The target was a BppU N-terminal domain-containing protein from Flavobacterium.

Target sequence: MGTNKTTLDTLYLVKNSSKKVEIEIAIGDTGQTSLLNMTLDETKIVENHAGNLEKMPILENNLLNGKKLKIVATVTDTSRETNVTYLNIKISGGFLTRTYPLYKMVSEEGDSADYYCQIEFYNPSEK

Starting nanobody, numbered sequentially along the chain: EVQLVESGGGLVQPGGSLRLSCAASGFTFSSYDIIGWVRRAPGKGEELVAYIYLSDGDTDYADSVKGRFTISADISKNTAYLQMNSLRVEDTAVYYCAKISYLGGVLDTHWGQGTLVTVSS

Computed backbone of the complex, before any changes:
Amino acid sequence: MGTNKTTLDTLYLVKNSSKKVEIEIAIGDTGQTSLLNMTLDETKIVENHAGNLEKMPILENNLLNGKKLKIVATVTDTSRETNVTYLNIKISGGFLTRTYPLYKMVSEEGDSADYYCQIEFYNPSEK
Amino acid sequence: EVQLVESGGGLVQPGGSLRLSCAASGFTFSSYDIIGWVRRAPGKGEELVAYIYLSDGDTDYADSVKGRFTISADISKNTAYLQMNSLRVEDTAVYYCAKISYLGGVLDTHWGQGTLVTVSS
């Protein structure tokens, strides 16, 4: 794990397909609590979710071009056993599966890390 | 002028190999660039074949070419490559190089002119 990173601003490649793009999020570890919110453009699709987000559909590939997924999360370390918070975003069903690992080291029990992520869906085949 | 120039296409028999090149002219590849190959077969839409993230060297491939094609880049030469092995008739297409740039929310895509690959007996 080579970076201490709590922001993400990137692309996810999609294709001409009616197959759904899906998202799965692993957030926090034993002894940590979390709160996650997610919007697609202006639509809230996950609100005040605690813990891991199990795999869920977003939209079909062919409906995503140009849309932006925003993820805002807070992870609070409630244990002395680890000094690292995590947010690991996995997106699949588009061109290929991509994992976006984020982490923040915290110094004391009770500290928290805020994560701000934006992922734009882009179909390079739509010229 | 900014250009991507593909080369290395041609006629090859099934089971053969070709190596395509994509050279940047008028600009240099940057660490935030994604370089990919898209192909268009006669009468069909475009298919994204392979891409490489220049930031970390991460690569991925369409299922139809996994295990047969390899994408790579030499940033010092401003060139990306597609090694195509075990070619099949269905790989016949015009292959286009694309450079996708994304920084600070700004997306920009450049395309090459295409190079024809024909796989035929």
């Amino acid at each position: 794990m080579g970076t201490n990173k709590t922001t993400l601003d990137t692309l996810y490649l999609v294709k001409n397909s009616s197959k759904k793009v899906e998202i799965e999020i692993a957030i926090g570890d034993t002894g940590q609590t979390s709160l996650l919110n997610m919007t697609l453009d202006e639509t809230k699709i996950v609100e005040n979710h605690a813990g891991n987000l199990e795999k869920m559909p977003i939209l079909e590939n062919n409906l995503l071009n140009g849309k932006k997924l925003k993820i805002v999360a807070t992870v609070t370390d409630t244990s002395r056993e680890t000094n690292v918070t995590y947010l690991n975003i996995k997106i699949s069903g588009g061109f290929l599966t991509r994992t976006y690992p984020l982490y923040k080291m915290v110094s004391e029990e009770g500290d928290s890390a805020d994560y701000y992520c934006q992922i734009e869906f882009y179909n390079p085949s739509e010229k | 002028e900014v250009q991507l120039v593909e080369s290395g296409g041609g006629l090859v028999q099934p089971g053969g190999s070709l190596r395509l090149s994509c050279a940047a002219s008028g600009f240099t590849f940057s660490s935030y660039d994604i370089i990919g190959w898209v192909r268009r077969a006669p009468g069909k839409g475009e298919e994204l074949v392979a891409y490489i993230y220049l930031s970390d060297g991460d690569t991925d491939y369409a299922d139809s070419v996994k295990g047969r094609f390899t994408i790579s880049a030499d940033i010092s030469k401003n060139t990306a490559y597609l090694q195509m092995n075990s070619l099949r008739v269905e790989d016949t297409a015009v292959y286009y190089c694309a450079k996708i740039s994304y920084l600070g929310g700004v997306l920009d895509t450049h395309w090459g002119q295409g190079t024809l690959v024909t796989v035929s007996s």

All structures and outcomes described here were computed, not measured.

In the first round, Tyr102Leu in the binder's CDR3 was predicted to disfavor complex formation. The tyrosine had rested against target Asp9, Thr10 and Leu11 and made a hydrogen bond to Asp9. Leucine covered the same stretch of strand but could not supply that bond, and binder Thr109 also traded its hydrogen bond to target Tyr122 for simple packing. Hydrophobic contact alone seemed insufficient, and the starting design remained the parent, the best design so far.

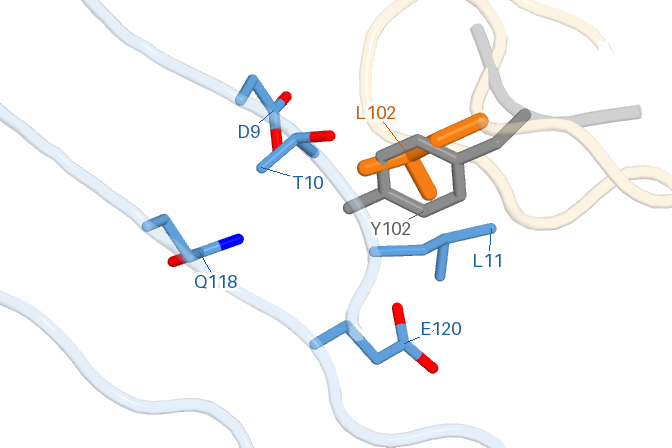
Tyr102Leu beside target Asp9, Thr10 and Leu11, with the old side chain in gray, the new one in orange and target residues in blue. Only one of the repeated predictions is pictured each time, with dashes for its possible hydrogen bonds; the text follows the consensus of the predictions, so the two can differ.

In round two, Leu107Arg, also in CDR3, left predicted affinity for the target as it was. Arginine preserved the leucine's packing against target Leu11 and Tyr122 and added a salt bridge to target Glu120. The charges were complementary, but the new pair brought no net benefit in this parent, and the change was not kept.

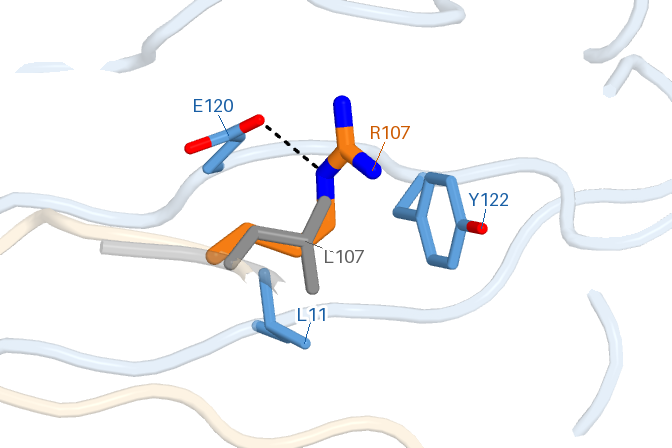
Leu107Arg with target Leu11, Glu120 and Tyr122.

Round three, Asp58Ala in CDR2, produced no appreciable shift in computed binding. The aspartate had formed a salt bridge with target Arg98, whereas alanine only grazed that residue and neighboring Leu96. A bridge between binder Glu46 and target Lys127 disappeared as well. Neither ion pair appeared essential, perhaps because surface charges can be satisfied nearly as well by water.

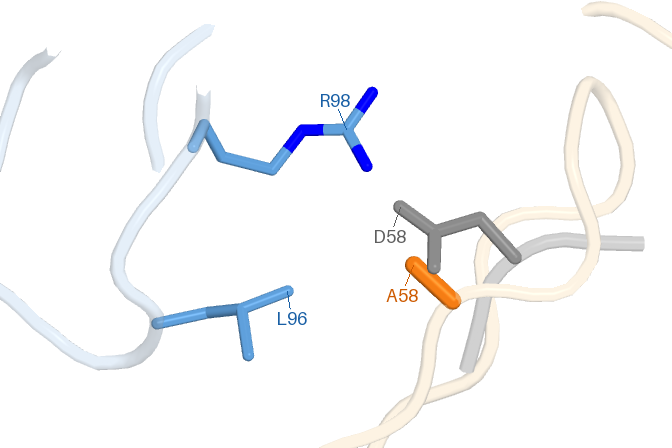
Asp58Ala with target Leu96 and Arg98.

Under Asp58Ser, in round four, modelled affinity held steady. The serine hydroxyl replaced the salt bridge to target Arg98 with a hydrogen bond. Together with the alanine result, this suggested that binder position 58 did not need a negative charge. The parent kept its aspartate.

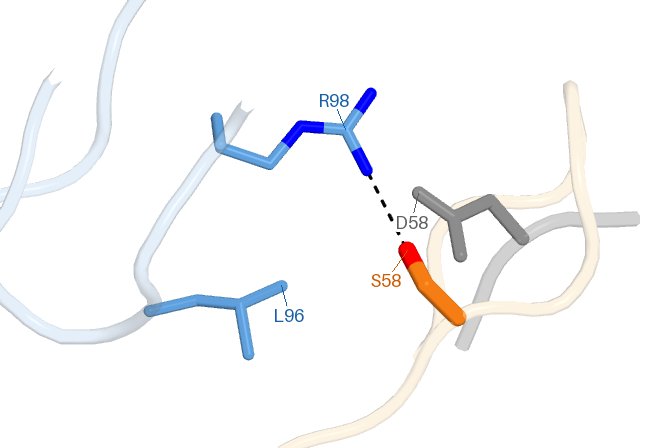
Asp58Ser with target Leu96 and Arg98.

Round five returned to CDR3 with Tyr102Asn, a decline from the parent in predicted affinity. Asparagine made no lasting contact with the target, giving up both the hydrogen bond to Asp9 and the packing along Asp9 to Leu11. The backbone hydrogen bond from binder Gly105 to target Asp9 went too. A polar group apparently could not stand in for tyrosine without the reach and surface of the ring.

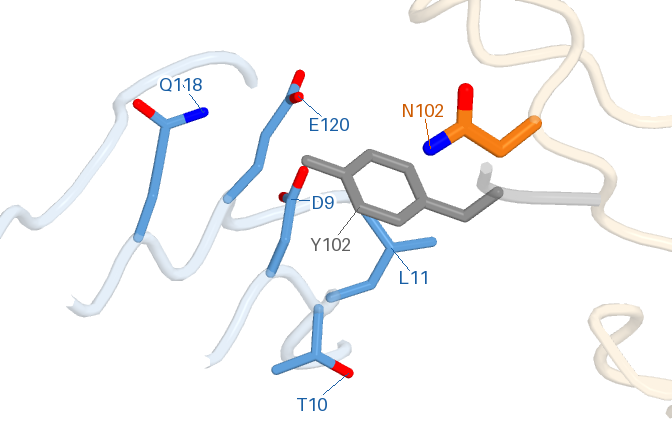
Tyr102Asn with target Asp9, Thr10 and Leu11.

In round six, Gly104Asn likely left complex formation unaffected. This CDR3 glycine only brushed target Asp9, and asparagine did no more. The position seemed to lie at the edge of the interface, with room for a side chain but little for it to engage.

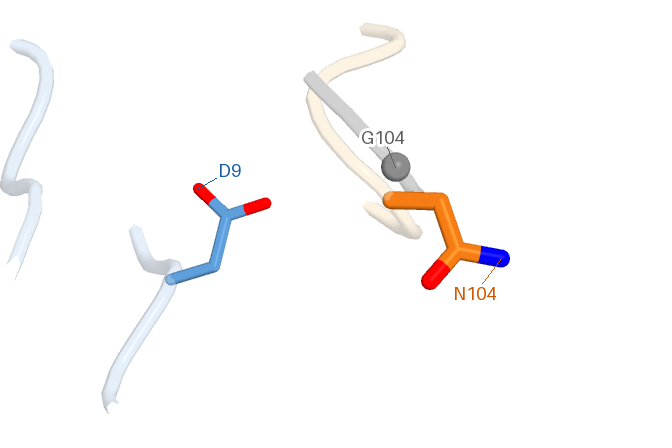
Gly104Asn with target Asp9.

Tyr53Asp, in round seven, weakened predicted affinity for the target. The CDR2 tyrosine had lain against target Arg98, and aspartate made a salt bridge to the same residue. An arginine offers a flat guanidinium group and an aliphatic stem as well as a charge, and an aromatic ring may have used those surfaces better than a short carboxylate that is costly to desolvate.

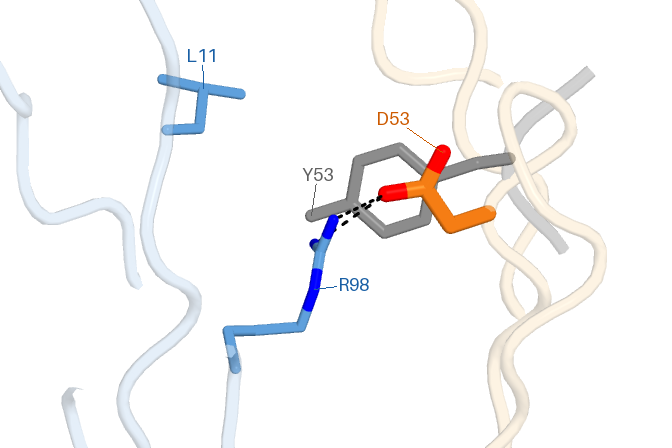
Tyr53Asp with target Leu11 and Arg98.

For Tyr53Gln, in round eight, the computed effect on binding was a decrease. Where the parent had a ring against target Arg98, this variant could not be placed reliably on the target, so its contacts offered no explanation. The result was at least consistent with a preference for the ring, and binder Tyr53 stayed.

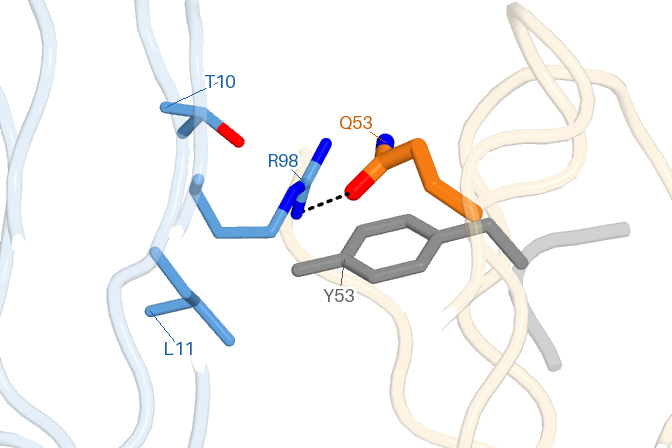
Tyr53Gln with target Thr10, Leu11 and Arg98.

Under Tyr51Val, the CDR2 change of round nine, predicted affinity went up. Both tyrosine and valine sat against target Leu13 and Phe95, so the partners alone did not account for the gain. A compact, wholly nonpolar side chain may have fitted this hydrophobic patch more comfortably than a bulky phenol. The Val51 design became the parent.

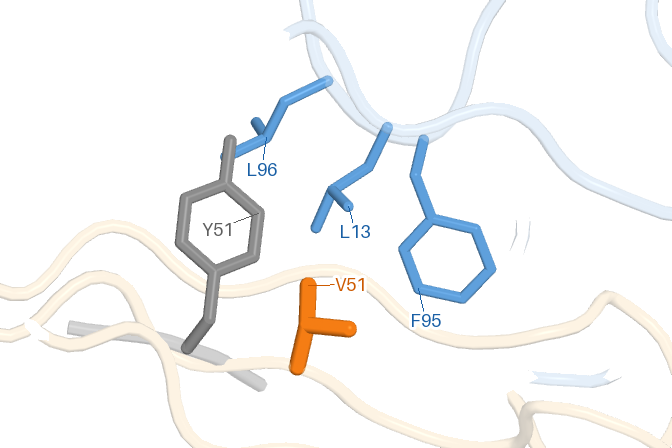
Tyr51Val with target Leu13, Phe95 and Leu96.

Round ten, Ser55Asn in CDR2, showed no real departure from the new parent in expected affinity. Serine had made only glancing contact with target Arg98, and asparagine found no stable partner on the target. There was evidently little to lose here, and the serine was retained.

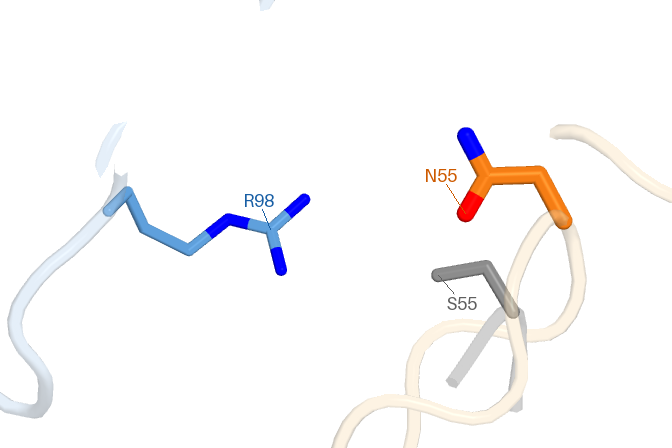
Ser55Asn with target Arg98.

In round eleven, the framework change Ala50Ile likely made little difference to complex formation. Despite its larger hydrophobic surface, isoleucine remained at the fringe of target Phe95, as alanine had. Binder Trp111 picked up a contact with target Lys127 without apparent benefit, and the change was not carried forward.

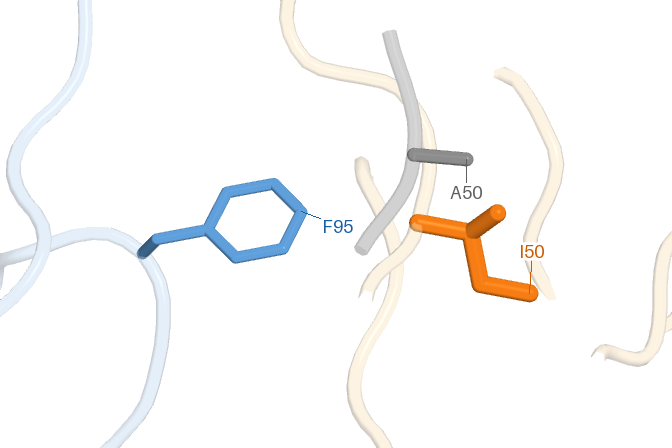
Ala50Ile with target Phe95.

Tyr102Pro, in round twelve, greatly weakened predicted affinity. In this parent the tyrosine had hydrogen-bonded to target Asp9 and packed against Asp9, Thr10, Leu11 and Glu120, and proline maintained none of this. The losses spread beyond CDR3, as binder Leu48 left target Pro124 and binder Val51 left target Leu13. A new hydrogen bond from binder Tyr53 to target Arg98 did not compensate. Proline restricts the backbone and lacks an amide hydrogen, so it may have distorted the loop and shifted the way the nanobody sat.

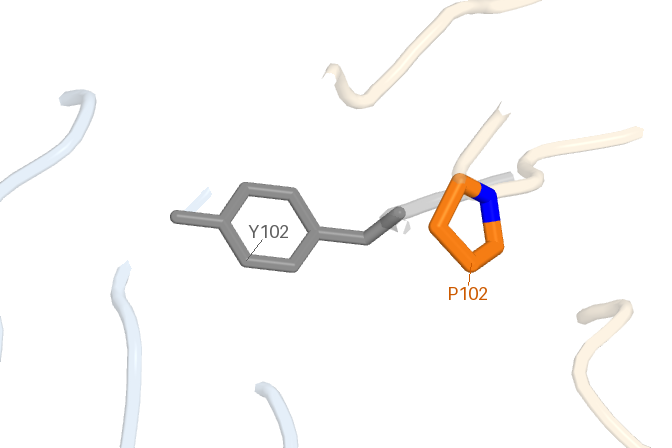
Tyr102Pro, with the old binder superimposed on the new pose and no target residue near enough to be drawn.

Round thirteen, Asp56Glu in CDR2, gave an increase in computed binding. In the parent of this round, Asp56 formed a salt bridge with target Arg98, and glutamate preserved it, while binder Asp60 gained a hydrogen bond to the backbone of target Leu96. The extra methylene may have let the charges pair while the neighboring segment settled more favorably. Glu56 joined Val51 in the parent.

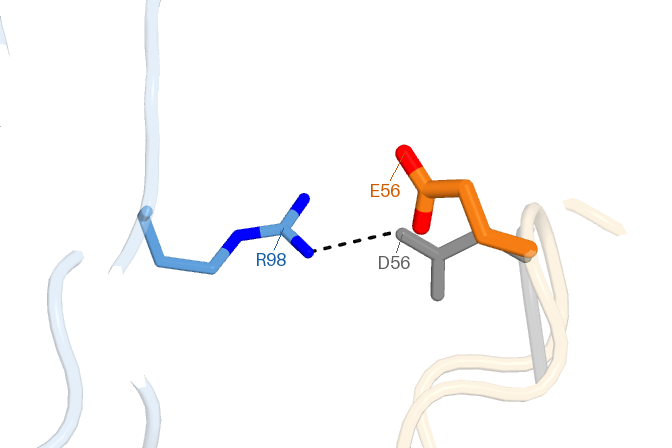
Asp56Glu with target Arg98.

Under Asp58Glu, in round fourteen, predicted affinity stayed about level. Either acid packed against target Leu96 and paired with target Arg98, although the variant lost the backbone hydrogen bond between binder Gly105 and target Asp9. The lengthening that had helped at binder position 56 did not help at 58, which had now tolerated alanine, serine and glutamate alike. Asp58 remained.

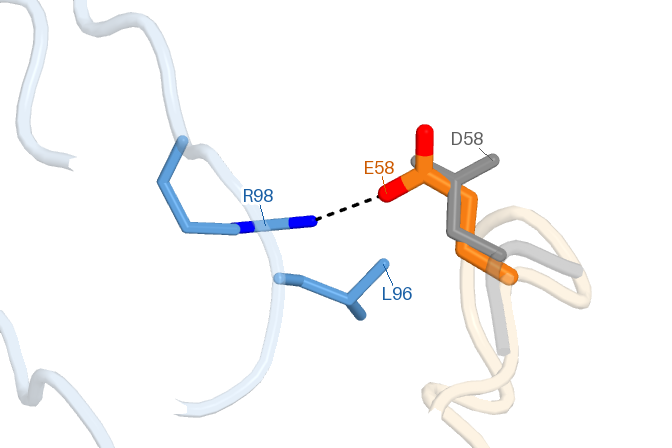
Asp58Glu with target Leu96 and Arg98.

Round fifteen repeated Leu107Arg, and predicted affinity showed a large improvement over the parent. As before, arginine kept the leucine's contacts with target Leu11 and Tyr122 and reached target Glu120, but now it also hydrogen-bonded to Tyr122. In the binder's framework, Glu47 came against target Asn16, while Leu48 took over from Glu46 in making a backbone hydrogen bond to Asn16 and also met target Asn123. The bond from binder Gly105 to target Asp9 was lost.

Since the same change had been neutral in round two, its value appeared to depend on Val51, Glu56 or both, perhaps through a small adjustment of the pose. The run did not separate those possibilities. Arg107 was carried forward.

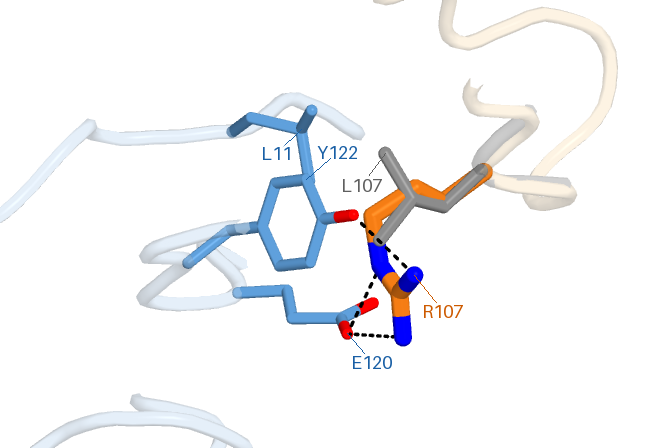
Leu107Arg in the binder carrying Val51 and Glu56, with target Leu11, Glu120 and Tyr122.

In round sixteen, Arg107Val was predicted to strongly disfavor complex formation. Valine still touched target Leu11 and Tyr122, but the salt bridge to Glu120 and the hydrogen bond to Tyr122 were gone, along with packing of the binder's framework against target Asn16 and Ser125. Leucine and valine both offered nonpolar contact and both fell far short of arginine in this background, which pointed to its long reach and charged tip as the advantage.

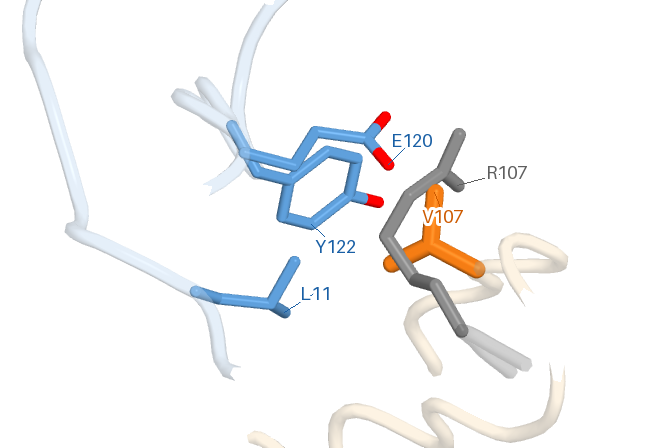
Arg107Val with target Leu11, Glu120 and Tyr122.

Val51Trp, in round seventeen, sharply weakened modelled affinity. Tryptophan kept the valine's contacts with target Leu13 and Phe95 and extended to target Pro124. However, binder Ile34, Val38 and Glu47 lost their hold on target Leu13, Ser125 and Asn16, respectively. The indole may have propped the surrounding surfaces apart, a reading that fitted the order at this position, with valine ahead of tyrosine and far ahead of tryptophan.

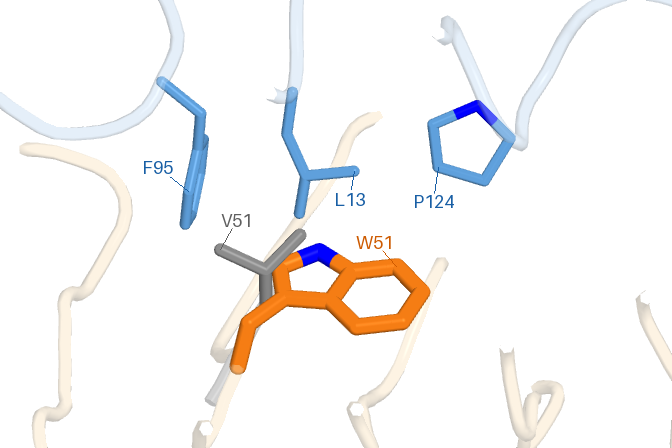
Val51Trp with target Leu13, Phe95 and Pro124.

The best design was the one from round fifteen, which carried Tyr51Val, Asp56Glu and Leu107Arg. Its interface was modelled with confidence, and it was predicted to bind far better than the starting nanobody.

Final sequence: EVQLVESGGGLVQPGGSLRLSCAASGFTFSSYDIIGWVRRAPGKGEELVAVIYLSEGDTDYADSVKGRFTISADISKNTAYLQMNSLRVEDTAVYYCAKISYLGGVRDTHWGQGTLVTVSS

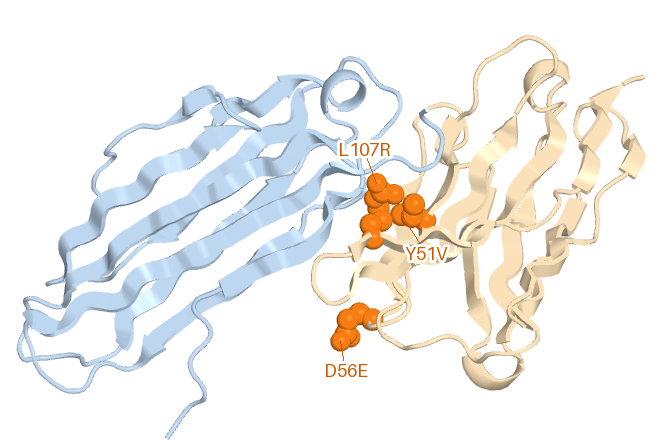
The whole final complex, with the target in pale blue, the binder in pale orange and the side chains that differ from the start as orange spheres.

Taken together, the predictions favored a binder that covered the target's nonpolar surface at Leu11, Leu13, Phe95, Tyr122 and Pro124 while reaching the polar groups around it. In CDR3 this meant side chains able to do both: tyrosine at 102, lying along the target strand and bonding to Asp9, and arginine at 107, pairing with target Glu120 and bonding to Tyr122. The arginine paid off only once the CDR2 changes were present. Binder Ile34, Leu48, Ile100 and Trp111 completed the nonpolar cover, though none of them was varied.

In CDR2, the predictions favored a compact hydrophobic residue at 51, against target Leu13 and Phe95, and the tyrosine ring at 53, against target Arg98. Glutamate was preferred to aspartate at 56, although its salt bridge to Arg98 did not persist in the final model, leaving the reason uncertain. Binder positions 50, 55, 58 and 104 were indifferent to the changes tried.

The models argued against bulky aromatics at 51, smaller polar residues at 53, short nonpolar ones at 107 in the final background, and giving up the tyrosine at 102, above all for proline. An added salt bridge or contact was not enough by itself to raise predicted affinity, and seemed to help only when the surrounding packing was preserved.